# Substitutions in a minibinder against a bacterial antitoxin

The target is a bacterial antitoxin: MKQVAAREAKNRFGVLLDAAQSSPVRVTKQGRAVGVLMSVQHYERLRGAAWERLSKTMNAMSAQASAGGLTKEKLEQLLSDES

The starting binder is: MSKPVRDLLRALSGLLPPDSPIYKAIAEKIRNAGAMGGAVPLVEQFAKQMVEFLRELHGPGTEPMKRFERAAEDFVEYIKRKAAQ

In silico complex, binder last:
Amino acid sequence: MKQVAAREAKNRFGVLLDAAQSSPVRVTKQGRAVGVLMSVQHYERLRGAAWERLSKTMNAMSAQASAGGLTKEKLEQLLSDES
Amino acid sequence: MSKPVRDLLRALSGLLPPDSPIYKAIAEKIRNAGAMGGAVPLVEQFAKQMVEFLRELHGPGTEPMKRFERAAEDFVEYIKRKAAQ
């Protein structure tokens, strides 16, 4: 991952934004990494496919639970204080 | 709440803030599957996809991620035992 010092990032922010379109850029301050700048597209990719697959499966699990009916006995187990 | 469910929720809290919408959504499904069971293939898919999603956020190989992966395996085994009864 490319790095840039915070002073350079401040002074050349437009250049930094352009570089971030290609790949994420780590920002450092006094040699310590303090942040990462990335494009919206890269950010959405990190959360997009994996979250969408997980969300679809979670929706299927909810649909299955509704279709199967929640028995009174099972509901009481879920609400038990002694869980 | 069974130990596998409790351990998985604890491990999840090491990766996601417990007050976040994402944590709450995932935790609800973990609790429901733990209490009521579920179709084993669907629960296996759920566990795999939780690991995939969290690895993309936190990277593989960190201790919290390894702990979550172990807890997810235990959770799937628990669901399989429950389905066999």
């Amino acid at each position: 991952m490319k790095q840039v010092a915070a002073r350079e990032a401040k002074n050349r922010f437009g250049v930094l934004l352009d570089a971030a379109q290609s790949s994420p850029v780590r920002v450092t301050k006094q040699g310590r990494a303090v942040g990462v700048l990335m494009s919206v597209q890269h950010y959405e990719r990190l959360r997009g496919a994996a979250w969408e697959r997980l969300s679809k499966t979670m929706n299927a699990m909810s649909a299955q639970a509704s279709a199967g009916g929640l028995t009174k006995e099972k509901l009481e187990q879920l609400l038990s204080d002694e869980s | 709440m069974s130990k596998p469910v409790r351990d998985l929720l604890r491990a999840l809290s090491g990766l996601l803030p417990p007050d976040s919408p994402i944590y709450k959504a995932i935790a609800e499904k973990i609790r429901n599957a733990g209490a009521m069971g579920g179709a084993v293939p669907l629960v296996e898919q759920f566990a795999k996809q939780m690991v995939e999603f969290l690895r993309e956020l936190h990277g593989p190989g960190t201790e919290p991620m390894k702990r979550f992966e172990r807890a997810a395996e235990d959770f799937v085994e628990y669901i399989k035992r429950k389905a066999a009864q």

Nothing here is measured in an assay, and all structures and effects on binding are a model's predictions.

## Q to E at position 49

In the starting binder, our first parent, Q49 lies against target R53 and L54 and hydrogen-bonds to T57. Glutamate leaves predicted stability unchanged. E49 keeps those contacts, but the pose shifts and binder Q45 loses its hydrogen bond to target T57.

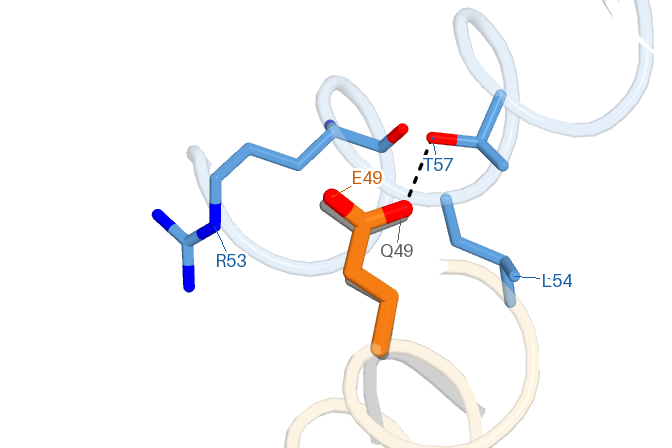
Q to E at position 49, with the old side chain gray, the new one orange and target R53, L54 and T57 blue. The close-ups each come from a single predicted structure, whose polar contacts are dashed; the text goes by what most predictions agree on, which may be fewer bonds.

## K to M at position 29 and M to I at position 50

Binder K29 touches target M58 and hydrogen-bonds to S62, while binder M50 meets target L54. This mutant is predicted to destabilize the complex. It yields no reliable pose, so contacts cannot explain the loss.

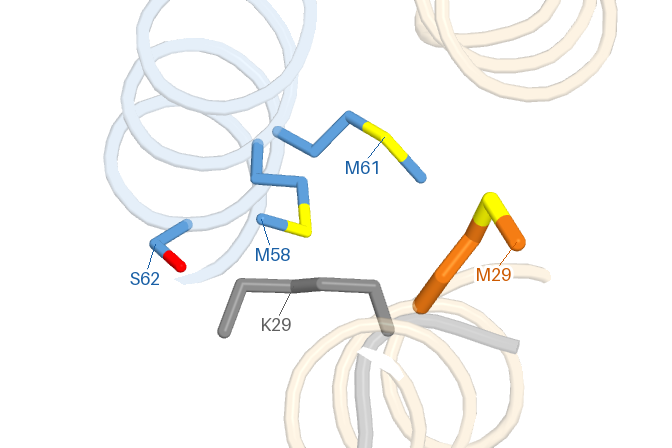
K to M at position 29, overlaid on the parent's pose, with target M58, M61 and S62.

## I to F at position 22

Binder I22, in helix 2, rests on target W51. Phenylalanine makes no appreciable predicted difference. In a shifted pose, binder F22 and I26 both touch that tryptophan, so a larger ring seems to offer no advantage.

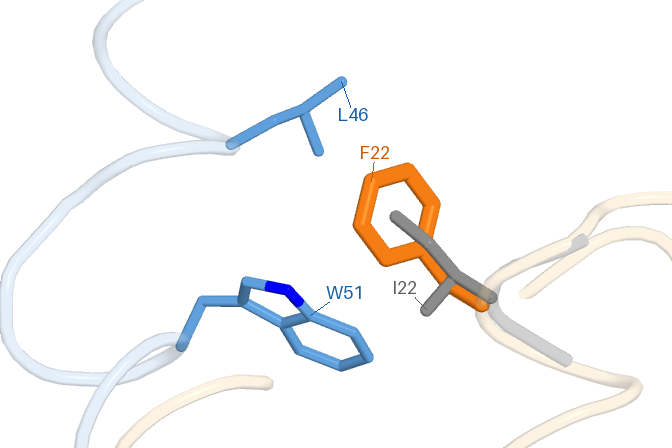
I to F at position 22, with the parent overlaid on the new pose, near target L46 and W51.

## I to L at position 26 and K to R at position 29

Binder I26 contacts target L54 and M58, and binder K29 contacts target M58 and S62. Predicted stability holds level. Both conservative replacements keep their partners, and the arginine also reaches target M61 without evident benefit.

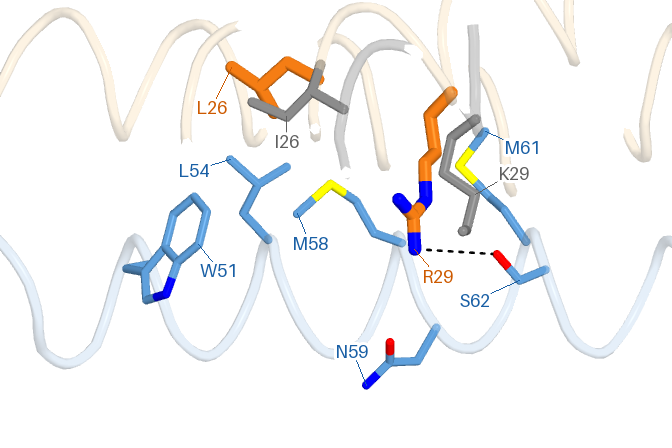
I to L at position 26 and K to R at position 29, with target L54, M58, M61 and S62.

## A to R at position 33 and F to M at position 46

Binder A33 grazes target M61, while binder F46, in helix 3, sits against target L54, M58 and M61. Together the substitutions are predicted to destabilize the complex, and no dependable pose emerges. Removing an aromatic ring from this nonpolar patch may be costly, but the arginine could also be responsible.

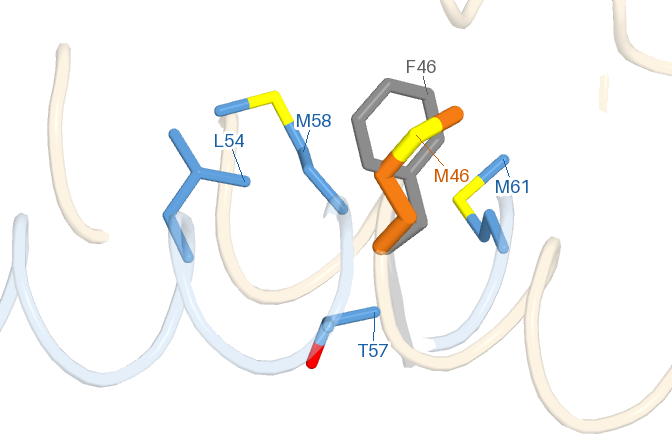
F to M at position 46, overlaid on the parent's pose, with target L54, T57, M58 and M61.

## A to Y at position 35

Binder A35 has no consistent contact with the target. The tyrosine mutant is predicted to be about as stable as the parent complex. Y35 finds no steady partner either, although the pose moves and binder M36 meets target M61.

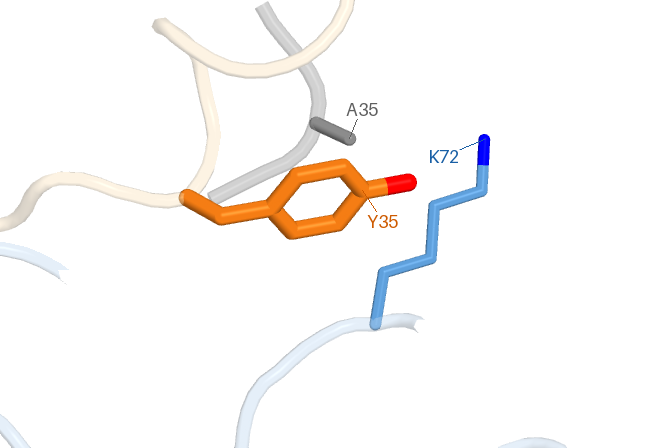
A to Y at position 35, with the parent overlaid on the new pose and target K72 shown.

## I to E at position 22 and K to T at position 29

Binder I22 leans on target W51, and binder K29 on target M58 and S62. The pair is predicted to stabilize the complex, and this mutant replaces the starting binder as parent. E22 retains target W51, while T29 keeps target M58 and trades the S62 hydrogen bond for packing against M61. The pose shifts, bringing binder I26 onto target W51. Helix 2 may sit better, but this mutant cannot separate the two effects.

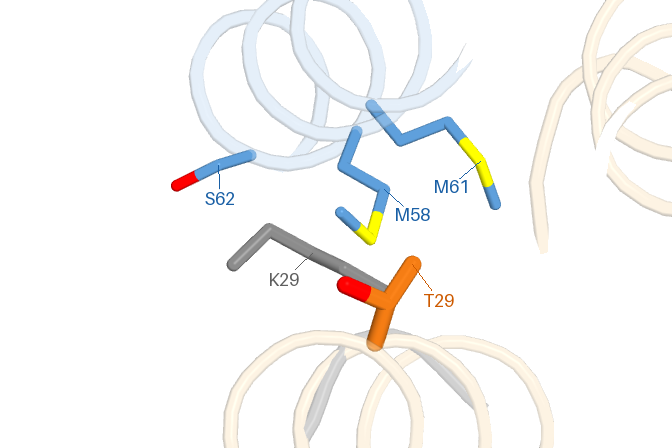
K to T at position 29, with target M58, M61 and S62.

## E to I at position 56

Binder E56, in helix 3, only brushes target L46 and A50. Isoleucine is predicted to stabilize the complex greatly and is carried forward. I56 packs against target Y43 and R47, while binder A25 gains target W51 and binder L42 gains target T57. A nonpolar side chain probably suits the tyrosine ring and the arginine's hydrocarbon stem, whereas burying glutamate means stripping water from a charge.

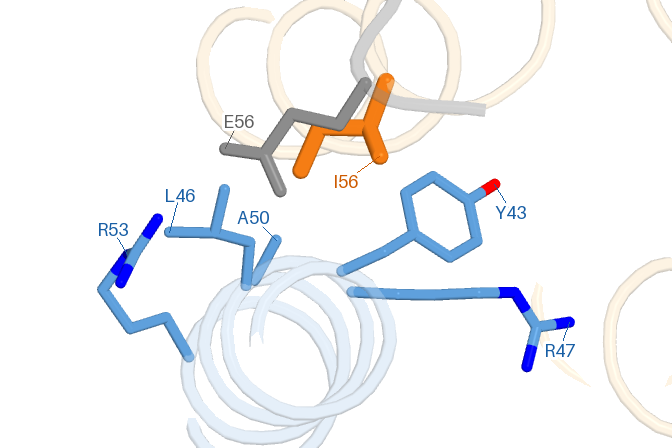
E to I at position 56, with target Y43, L46, R47 and A50.

## E to W at position 22 and L to F at position 57

In this parent, E22 touches target W51 and forms a salt bridge with target R47, which binder L57 also contacts. The aromatic replacements are predicted to destabilize the complex. Both touch R47, and the new tryptophan keeps W51, but the salt bridge disappears and binder A25 loses target M58. Lost charge pairing or crowding could be the cause.

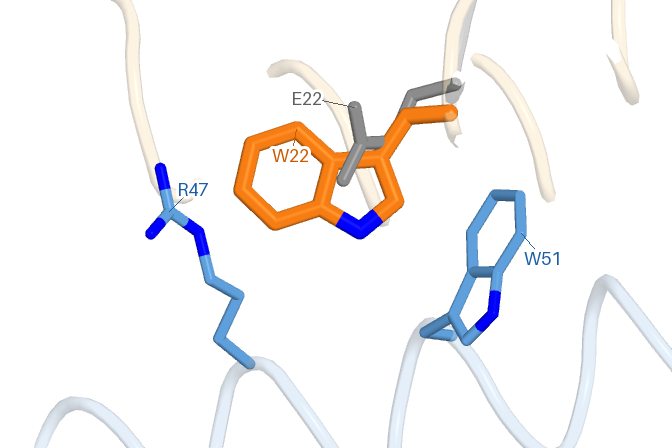
E to W at position 22, with target R47 and W51.

## T to K at position 29

Binder T29 lies against target M58 and M61. Restoring lysine has little predicted effect, so threonine stays. K29 regains the hydrogen bond to target S62 and gives up M61. This even trade hints that E22 mattered more in the earlier pair, though the background has since changed.

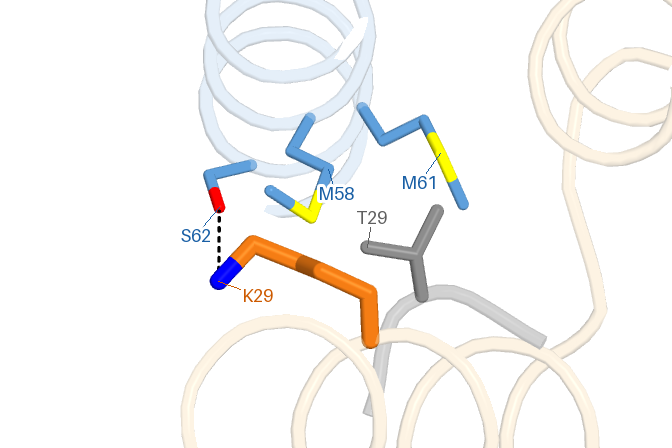
T to K at position 29, with target M58, M61 and S62.

## G to I at position 38

Binder G38, in the loop between helices 2 and 3, makes no lasting target contact. With isoleucine, predicted stability stays much the same and the parent is retained. I38 reaches target M61, Q64 and A65, and the backbone of binder A39 hydrogen-bonds to Q64. Binder L42 loses target T57, perhaps offsetting these gains.

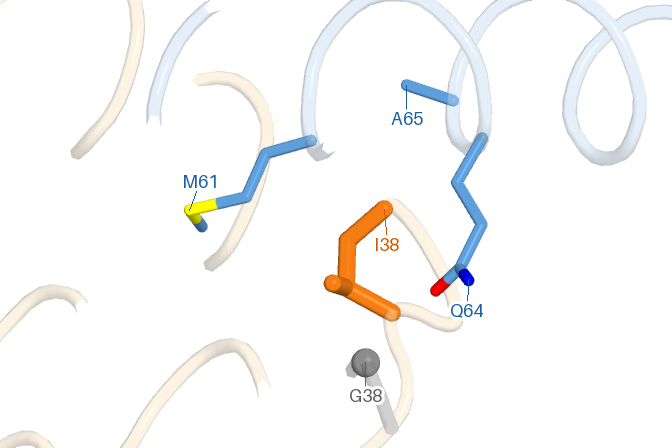
G to I at position 38, with target M61, Q64 and A65.

## A to Y at position 39 and I to E at position 56

Binder A39 lightly touches target Q64, and binder I56 rests on target Y43 and R47. This mutant is predicted to destabilize the complex severely. In a shifted pose, Y39 meets target L75, E56 merely skims target A50, and binder A25 and L57 lose target W51 and R47, respectively. The returning glutamate is the likely cause, given its earlier behavior, though tyrosine may contribute.

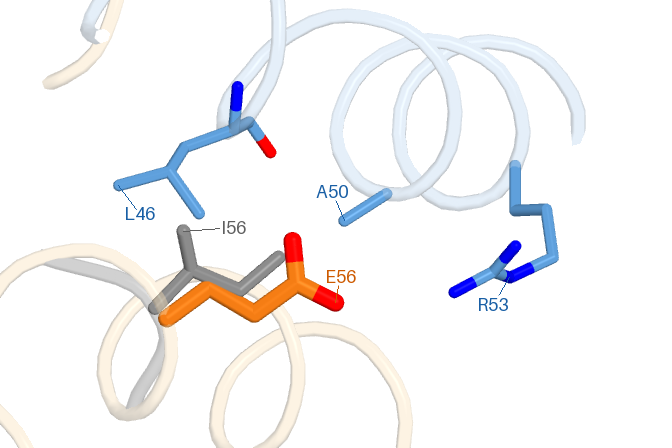
I to E at position 56, with the parent overlaid on the new pose, near target L46, A50 and R53.

## Q to N at position 45 and I to V at position 56

Binder Q45 hydrogen-bonds to target T57, while binder I56 contacts target Y43 and R47. Shortening both is predicted to be neutral, and the parent stands. N45 keeps the bond and V56 keeps only R47, while binder Q49 loses target R53 and T57. Nonpolar character may matter more than exact size at position 56.

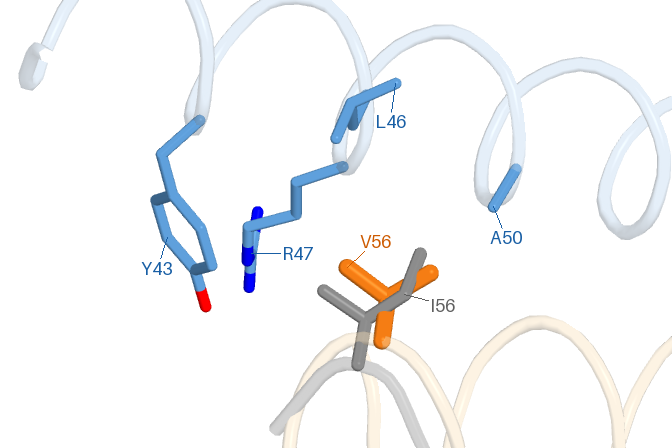
I to V at position 56, with target Y43, L46, R47 and A50.

## N to I at position 32

Binder N32, in helix 2, sits against target L75. Isoleucine is predicted neither to stabilize nor to destabilize the complex and is not kept. Binder A33 and M36 gain target M61, but I32 only grazes target M61, S62, A65, L70 and L75, perhaps too loosely to help.

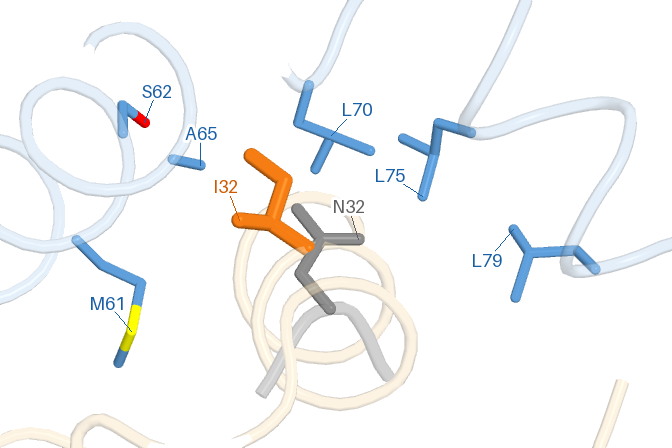
N to I at position 32, with target M61, S62, A65, L70 and L75.

## N to I at position 32 and G to I at position 38

In the parent, N32 touches target L75 and G38 has no steady partner. Combined, these individually neutral substitutions are predicted to stabilize the complex, and the mutant becomes the parent. I32 settles against target L70 and L75, and I38 against target M61, Q64 and A65. Binder E28 gains target L75, and binder M1 gains target D81 and S83. The isoleucines may support each other by holding neighboring stretches of the target.

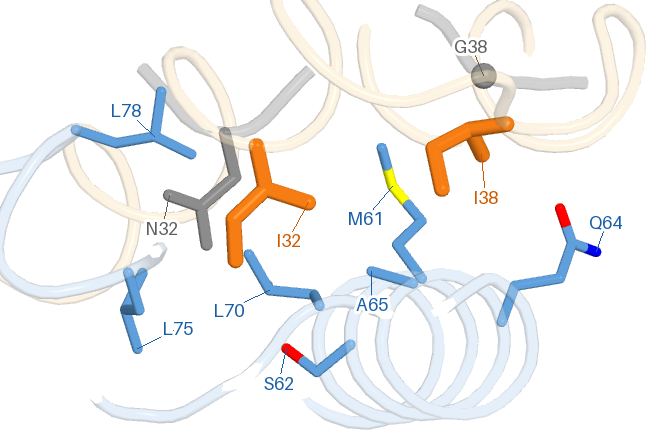
N to I at position 32 and G to I at position 38, with target M61, Q64, A65, L70 and L75.

## M to A at position 36 and Q to K at position 45

Binder M36 nestles against target A65 and L70, and binder Q45 hydrogen-bonds to target T57. Replacing both is predicted to destabilize the complex, so the parent remains. A36 and K45 scarcely reach those partners, and binder R31 loses its hydrogen bonds to the backbone of target L78 and D81. Lost packing, lost hydrogen bonding or both may be responsible.

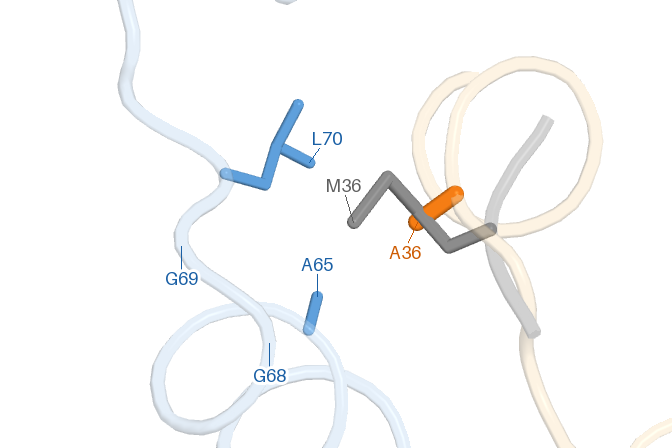
M to A at position 36, with target A65, G68, G69 and L70.

## What this target wants from a binder

The best design carries E22, T29, I32, I38 and I56, which together are predicted to stabilize the complex greatly relative to the start, with a confidently modelled interface.

Its sequence is: MSKPVRDLLRALSGLLPPDSPEYKAIAETIRIAGAMGIAVPLVEQFAKQMVEFLRILHGPGTEPMKRFERAAEDFVEYIKRKAAQ

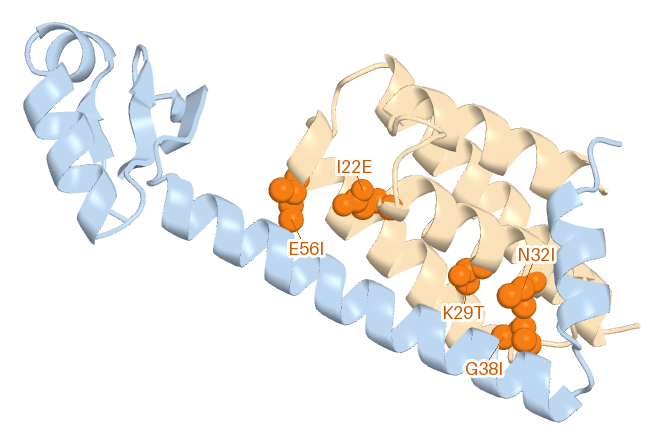
The final complex, with the target pale blue, the binder pale orange and side chains that differ from the start as orange spheres.

The predictions favor a nonpolar center, with binder I26, L42, F46, M50 and F53 covering the target's helical face around W51, L54, M58 and M61. Alongside it, binder Q45 and Q49 hydrogen-bond to target T57, and binder E52 pairs with target R53.

The clearest preference is for a branched nonpolar residue at binder position 56, beside target Y43 and R47. At the other end, the predictions favor isoleucines at binder positions 32 and 38 together, flanking M36 and facing target M61, A65, L70 and L75. Glutamate appears to suit binder position 22, though its salt bridge is absent from the final model, and position 29 accepts threonine or lysine.

Above all, the predictions argue against glutamate at position 56. They also counsel caution about bulky aromatics at 22 and 57, lysine at 45, and replacing binder M36, F46 or M50, although each of those warnings rests on a double mutant.